# Side-chain substitutions in a minibinder against a DUF2493 domain-containing protein

The target was a DUF2493 domain-containing protein from Klosneuvirinae.

Target sequence: MVNEKHVGIVGYRDYHNYNEFCKIIKEWILKNGNIDMIISGGCKGTDTLAEKYAKENNIPIKLFLPDWDKYGDSAGPIRNKEIVNSSTHLIALPSKKSKGTYTTIQMAKKKKIPIMEKCID

Starting binder sequence: LKGVNVMLALDAKSSFILVVIFKNLRMATNLETGKGKMQPIDRDVKATKEEKKYLREASKILYEKYKGYYEIFKGLNSKQRLELIKAVNKKI

The two are predicted to dock like this:
């Protein structure tokens, strides 16, 4: 059986261009095949675009929500590690202004999962 | 509920989450444990008091509308849960 593709999607929190986002995801699918599950952090920007795409394309979504109450400023990085650990592939859409997305990319490189990295600015 | 988008998702523990989105506001509740209390996902989201109130009211309505899916969901295996989420999301 071909292994399912559980694709983590991470990126810039102020990225709102859905049409561009869809083109990027379609490019990924052309290269890699269909997405079986989208894994998201649930936040604004890239995460929201991924969730919208998942719903419109009938792809199940798994959310790793940040626990701000428990972890404060560390909630994002902790959640992002959980995303990488649950993902077979990563799509990363950083801005040049991003810091957390690049940290997540480094986690994925250490785990040696395939990454598509596309800076959106 | 005009301008409100809704979806179902899994959380890290494979529990069932209702997500409600209005403009830049995104809120979620766990259908098992959340008791209809929508929690904001993001910090520092700009929204008017009226927008926040509208989303909270809409979220209560949508929780009541969809909370029954949890009873079906909890009796399902992992594959069946994914199929339920896909089927419901296509409908809502």
């Amino acid at each position: 059986m071909v292994n399912e593709k559980h694709v983590g999607i991470v990126g810039y929190r102020d990225y709102h261009n859905y049409n561009e986002f869809c083109k990027i995801i379609k490019e990924w699918i052309l290269k890699n095949g269909n997405i079986d599950m989208i894994i998201s952090g649930g936040c604004k920007g890239t995460d929201t675009l991924a969730e919208k795409y998942a719903k419109e394309n009938n792809i199940p979504i798994k959310l790793f929500l940040p626990d701000w109450d428990k972890y404060g400023d560390s909630a994002g990085p902790i959640r992002n590690k959980e995303i990488v650990n649950s993902s077979t592939h990563l799509i990363a859409l950083p801005s040049k202004k991003s810091k957390g997305t690049y940290t997540t990319i480094q986690m994925a490189k250490k785990k040696k999962i395939p990454i598509m990295e596309k800076c959106i600015d | 509920l005009k301008g409100v988008n809704v979806m179902l998702a899994l959380d890290a523990k494979s529990s069932f989450i209702l997500v409600v989105i209005f403009k830049n506001l995104r809120m979620a509740t766990n259908l098992e444990t959340g008791k209809g209390k929508m929690q904001p996902i993001d910090r520092d989201v700009k929204a008017t008091k009226e927008e926040k109130k509208y989303l909270r009211e809409a979220s209560k309505i949508l929780y009541e509308k969809y909370k029954g899916y949890y009873e079906i969901f909890k009796g399902l295996n992992s594959k069946q849960r994914l199929e339920l989420i896909k089927a419901v999301n296509k409908k809502i």

All structures were modelled, and every effect on binding described here is a prediction drawn from them rather than a measurement.

## The binder's loops and second strand

The first design carried A47→G, in a binder loop, and gave a large predicted loss relative to its parent, the starting binder. A47 had made no lasting contact with the target, yet the glycine variant could not be placed on it with confidence. The contacts did not explain this, although glycine allows more backbone freedom than alanine and may have loosened the loop.

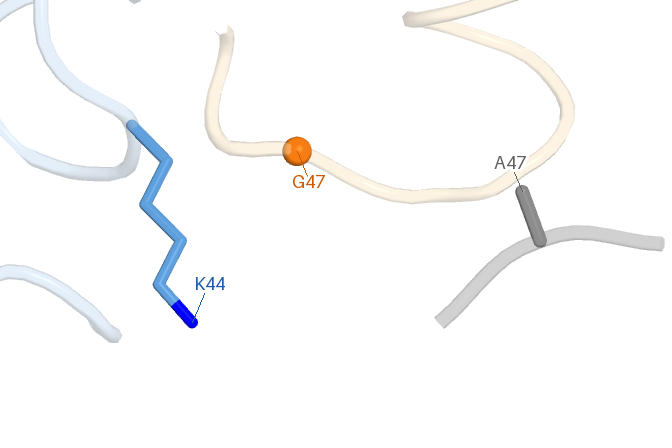
Binder substitution A47→G on the parent's pose with target K44, showing the old side chain in gray, the new one in orange and the target in blue. The close-ups each come from a single predicted structure, whose polar contacts are dashed; the text counts only contacts that most of the models share.

Combining V19→T in the second strand with D42→E in a loop made predicted affinity fall sharply. In the parent, V19 only grazed target L63, whereas D42 formed a salt bridge with target R13, lay against C43 and K44, and hydrogen-bonded to the K44 backbone. The variant had no reliable binding mode. Glutamate keeps the charge of aspartate but carries it farther out, which may have disturbed this arrangement, though its effect could not be separated from that of the threonine.

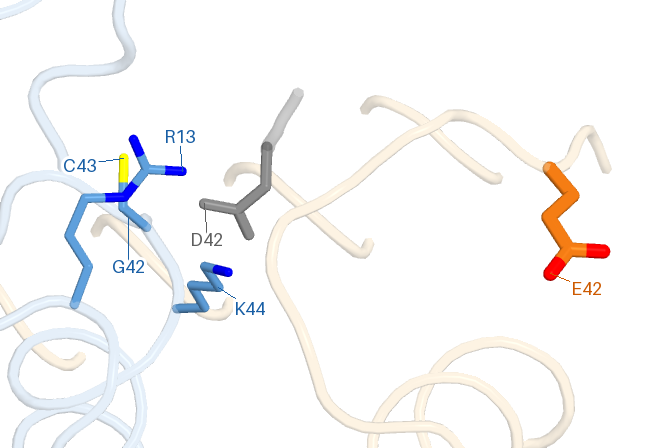
Binder substitution D42→E on the parent's pose, with target R13, G42, C43 and K44.

With V19→K alone, the modelled interface deteriorated severely. The light contact between the binder's valine and target L63 gave way to a complex too uncertain to interpret. Valine is nonpolar and well suited to a strand, so a long, charged replacement may have upset the binder's own sheet. A preference for a nonpolar residue here would also fit the preceding design.

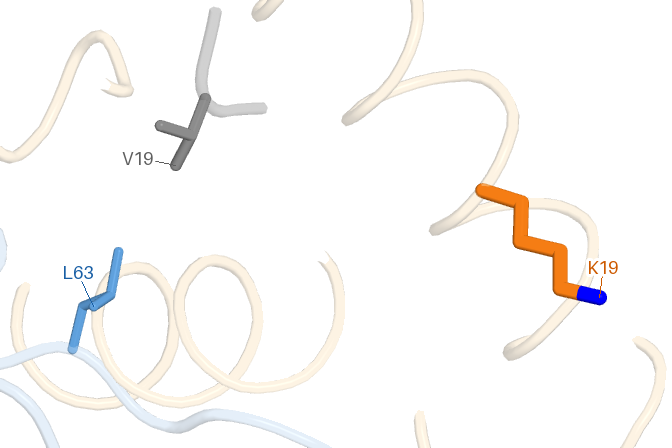
Binder substitution V19→K on the parent's pose, beside target L63.

## The first strand and the contacting loops

The substitution A12→I, in the loop just after the first strand, was expected to reduce affinity greatly. Binder A12 had rested against target F64, close to where binder L10 paired through its backbone with target I61 and L63. No convincing complex emerged with isoleucine. Its branched, nonpolar side chain may have been hard to accommodate at the end of this strand pairing.

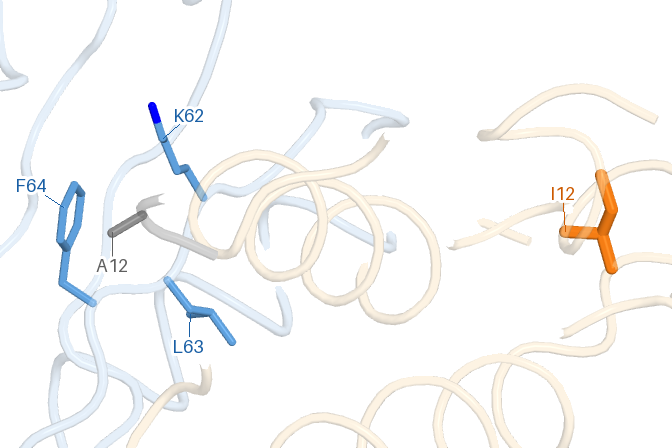
Binder substitution A12→I on the parent's pose, with target K62, L63 and F64.

Two first-strand substitutions, V6→I and D11→S, together produced a large predicted loss. The backbone of binder V6 had hydrogen-bonded to target K55, and D11 had made only glancing contact with target K62 and L63. The variant's position on the target was unresolved. Neither original side chain had an evident role in binding, so the contacts offered little explanation, and neither substitution could be singled out.

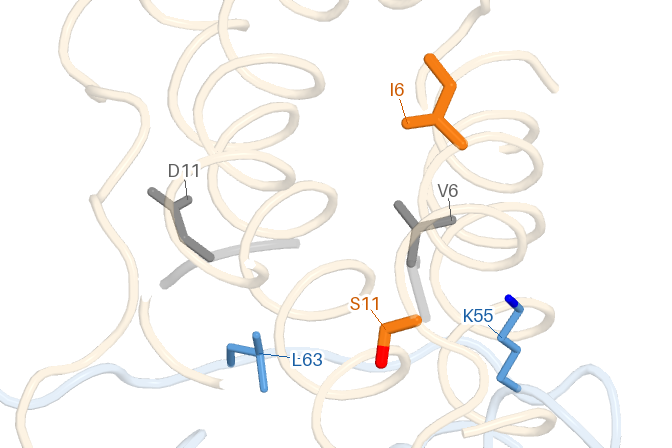
Binder substitutions V6→I and D11→S on the parent's pose, with target K55 and L63.

When A9→K in the first strand was paired with A28→S in the third, predicted affinity decreased steeply. Binder A9 had nestled against target I61 and L63, while A28 only brushed target L65. The model gave no dependable placement for the variant. A charged lysine would be a poor match for the aliphatic surface facing position 9, making it the more plausible cause, but it was not tested alone.

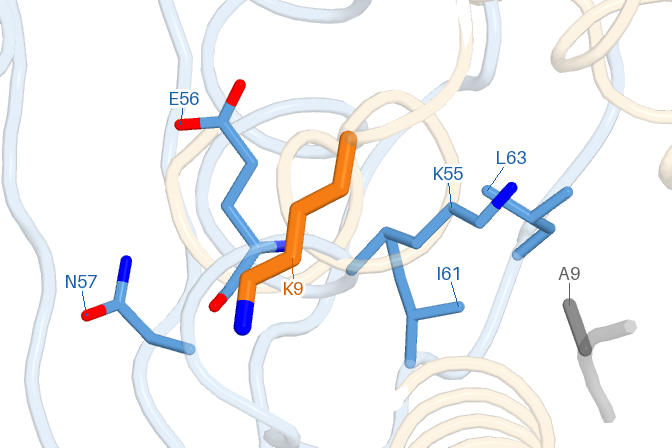
Binder substitution A9→K on the parent's pose, with target K55, E56, N57, I61 and L63.

The loop substitution I41→A caused the modelled interface to deteriorate markedly. Binder I41 had lain against target G42, C43 and L65, with its backbone hydrogen-bonded to W68. With alanine, no well-defined bound arrangement remained. A methyl group may have been too small to support this loop against the target, suggesting a need for a larger aliphatic side chain.

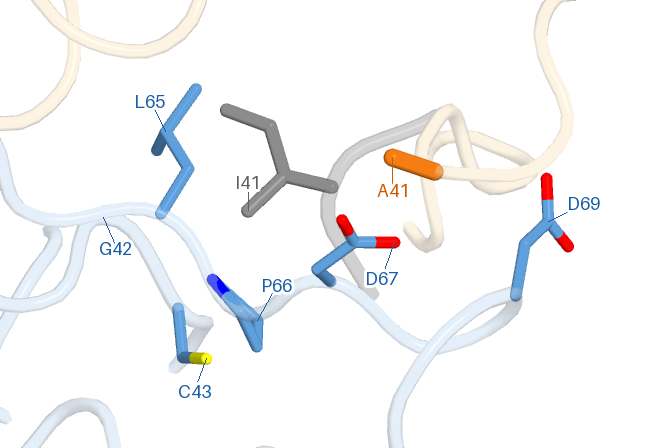
Binder substitution I41→A on the parent's pose, with target G42, C43, L65, P66, D67 and D69.

A design bearing A12→L and, at the binder's C terminus, I92→W showed a large fall in predicted affinity. In the parent, A12 met target F64 and the backbone of I92 hydrogen-bonded to target K55. Neither contact could be assessed in the variant, whose orientation was uncertain. The result echoed A12→I in suggesting that branched hydrophobic residues suited position 12 poorly, although the bulky tryptophan may also have contributed.

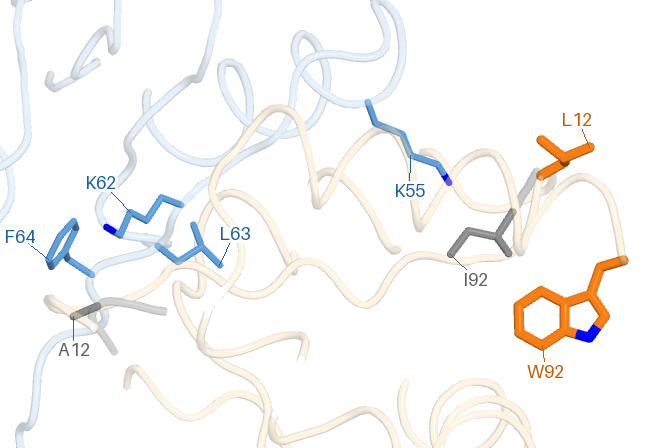
Binder substitutions A12→L and I92→W on the parent's pose, with target K55, K62, L63 and F64.

Introduced by itself, V6→T in the first strand was expected to reduce affinity substantially. The parent's hydrogen bond to target K55 came from the backbone, which threonine could in principle have supplied equally well, yet no credible complex was obtained. That contact therefore did not account for the loss. Threonine resembles valine in shape but replaces a methyl with a hydroxyl, so the strand may have depended on both the size and the nonpolar character of valine.

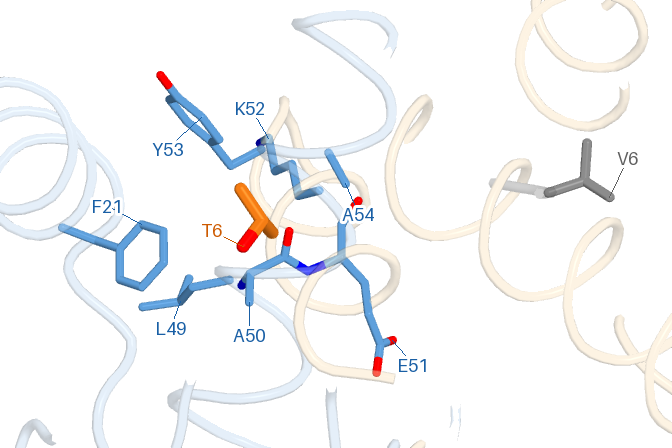
Binder substitution V6→T on the parent's pose, with target F21 and L49 through A54.

For A9→G, farther along the same strand, the outcome was a large predicted loss. Glycine removed the methyl group that had touched target I61 and L63, and the binder no longer took up a clear position. Lost hydrophobic contact and a more flexible strand were both plausible causes. Together with the lysine-containing design, this suggested that position 9 favored a small nonpolar side chain.

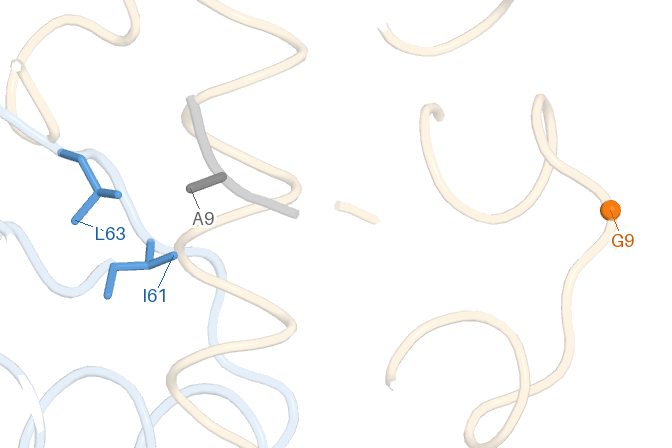
Binder substitution A9→G on the parent's pose, with target I61 and L63.

After D11→Q, also in the first strand, predicted affinity fell far below that of the parent. Binder D11 had only skimmed target K62 and L63, but the glutamine variant yielded no trustworthy complex. Such marginal contacts did not explain the result. The short acidic side chain may instead have helped to set the local conformation. None of the substitutions so far was carried forward.

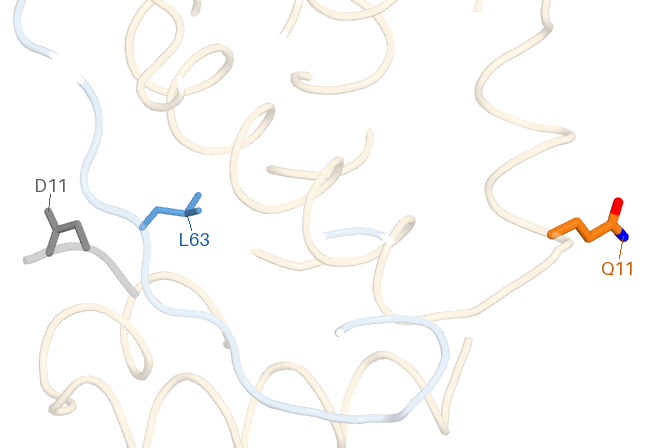
Binder substitution D11→Q on the parent's pose, beside target L63.

## The binder's sheet and the loop facing target K44

The second-strand substitution F22→Y gave a large predicted gain. Neither phenylalanine nor tyrosine made a persistent contact with the target, and the differences appeared elsewhere. Binder S14 gained a hydrogen bond to target K62, and binder D44 gained a salt bridge with target K44. Meanwhile, binder V6 lost its backbone hydrogen bond to target K55, and binder M7 and A9 lost contact with target I61. The added hydroxyl may have acted through the binder's own structure to shift how it sat, but no direct contact explained the gain. This design became the parent.

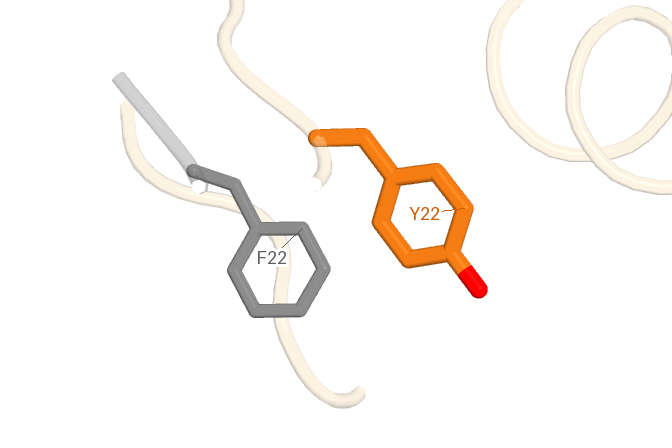
Binder substitution F22→Y, with no target residue near enough to be drawn.

On this background, the loop substitution I41→L made predicted affinity rise sharply. Isoleucine's contacts with target G42, C43 and L65 and its backbone hydrogen bond to W68 were replaced by a main-chain hydrogen bond between binder L41 and target K44. Along the first strand, binder V6 recovered its bond to target K55, and M7 and A9 again met target I61. In exchange, binder R26 lost its salt bridge with target E51, and binder D42 lost its contact with target C43 and its hydrogen bond to the K44 backbone.

Leucine has the same bulk as isoleucine but branches farther from the backbone, which may have let the loop settle differently. Read alongside I41→A, this suggested that aliphatic bulk mattered here even though isoleucine's particular contacts were dispensable. The new parent carried both Y22 and L41.

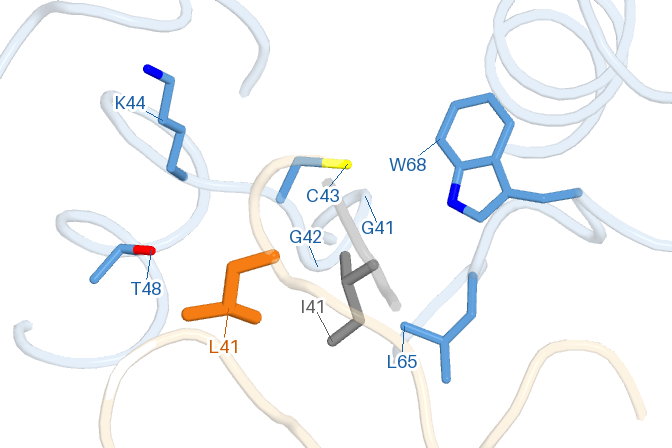
Binder substitution I41→L, with target G41, G42, C43, K44, T48, L65 and W68.

With A12→E after the first strand and A28→S in the third, the modelled interface improved. Binder E12 kept the contact with target F64 and the main-chain hydrogen bond with L63 that alanine made in this parent, and S28, like A28, only brushed target L65. Elsewhere, the salt bridge between binder R26 and target E51 returned. Binder V19 lost contact with target L63, binder K90 lost contact with target N58, and the salt bridge from binder K37 to target D67 disappeared.

Neither substitution could be credited alone. Position 12 evidently had room for more than a methyl group, perhaps because a flexible, polar glutamate can turn toward solvent more favorably than isoleucine or leucine, although those had been tried in a different parent. Both substitutions were carried forward.

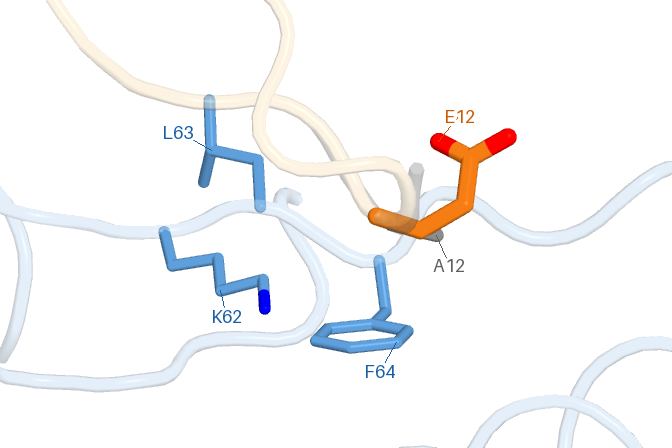
Binder substitution A12→E, with target K62, L63 and F64.

## The flanking strands and the second helix

Pairing I17→Y in the second strand with Q39→Y in the fourth left predicted affinity essentially unchanged. The faint contact of binder I17 with target L63 was absent with tyrosine. Binder Q39 had lain against target L65 and W68, whereas Y39 reached only L65, and binder K37 gained salt bridges with target D67 and D69. These changes may have offset one another. The added aromatic rings brought no net advantage, and the parent was retained.

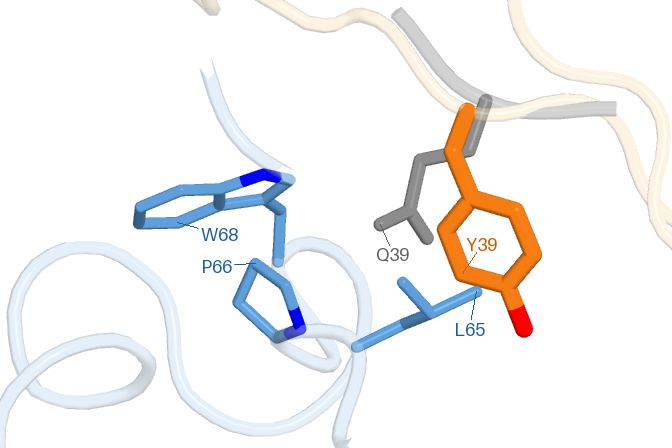
Binder substitution Q39→Y, with target L65, P66 and W68.

The combination of D11→E in the first strand and K86→N in the second helix produced a large predicted loss. Binder E11 stayed in marginal contact with target K62 and L63 and also grazed L65. Binder N86 still lay against target N58 and P60, but the hydrogen bond from the K86 backbone to N58 was replaced by one to the backbone of N58. In addition, binder E12 now sat close to target E82. Repulsion between these carboxylates may have contributed, as may the sensitivity of position 11 seen with D11→Q, but the two substitutions were not separated. Neither was kept.

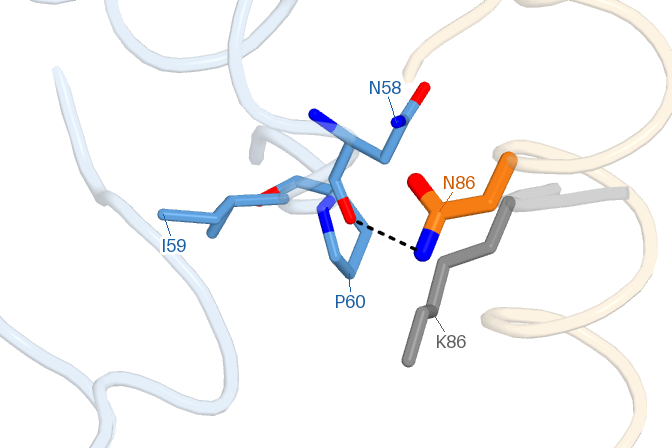
Binder substitution K86→N, with target N58, I59 and P60.

## The interface as a whole

The best design overall carried A12→E, F22→Y, A28→S and I41→L. Its interface was modelled with confidence, and it represented a large predicted gain over the starting binder.

Final binder sequence: LKGVNVMLALDEKSSFILVVIYKNLRMSTNLETGKGKMQPLDRDVKATKEEKKYLREASKILYEKYKGYYEIFKGLNSKQRLELIKAVNKKI

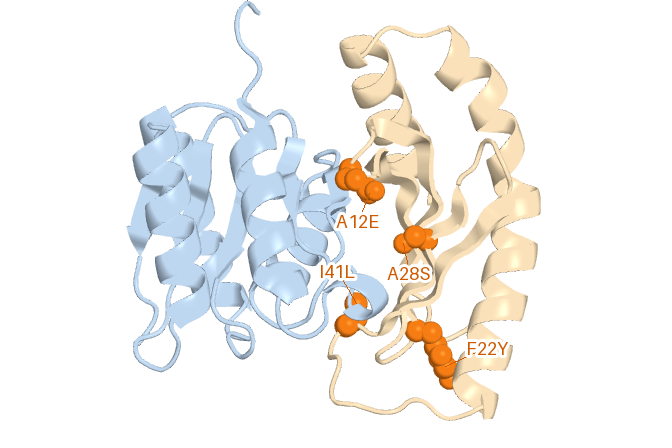
The whole final complex, with the target in pale blue, the binder in pale orange and the side chains that differ from the start as orange spheres.

Against this target, the predictions favored a binder strand paired backbone to backbone with target I61 and L63, here through L10 and the nearby E12. Nonpolar binder residues M7 and A9 covered target I61, while hydrogen bonds joined binder N5 and the V6 backbone to target K55, and binder S14 to target K62. From the second helix, aliphatic L82 and I85 met target P60, with L82 also reaching M37, and binder K86 lay along target N58 and P60.

Around this pairing, the favored design offered complementary charges: binder R26 to target E51, binder R43 to target D73, and binder D42 to target K44. Binder Q39 and R43 also rested against target W68. Leucine was the preferred residue of those tried at position 41, where the backbone bonded to target K44, and tyrosine was preferred at position 22 despite making no steady contact. These were the only gains traced to single substitutions, and many of the contacting positions were never varied.

The predictions argued against glycine at binder positions 9 and 47, alanine at 41, lysine at 19, threonine at 6 and branched hydrophobic residues at 12, at least in the starting background. Every design that replaced D11 also fared much worse, so a residue with little target contact could not be assumed free to change.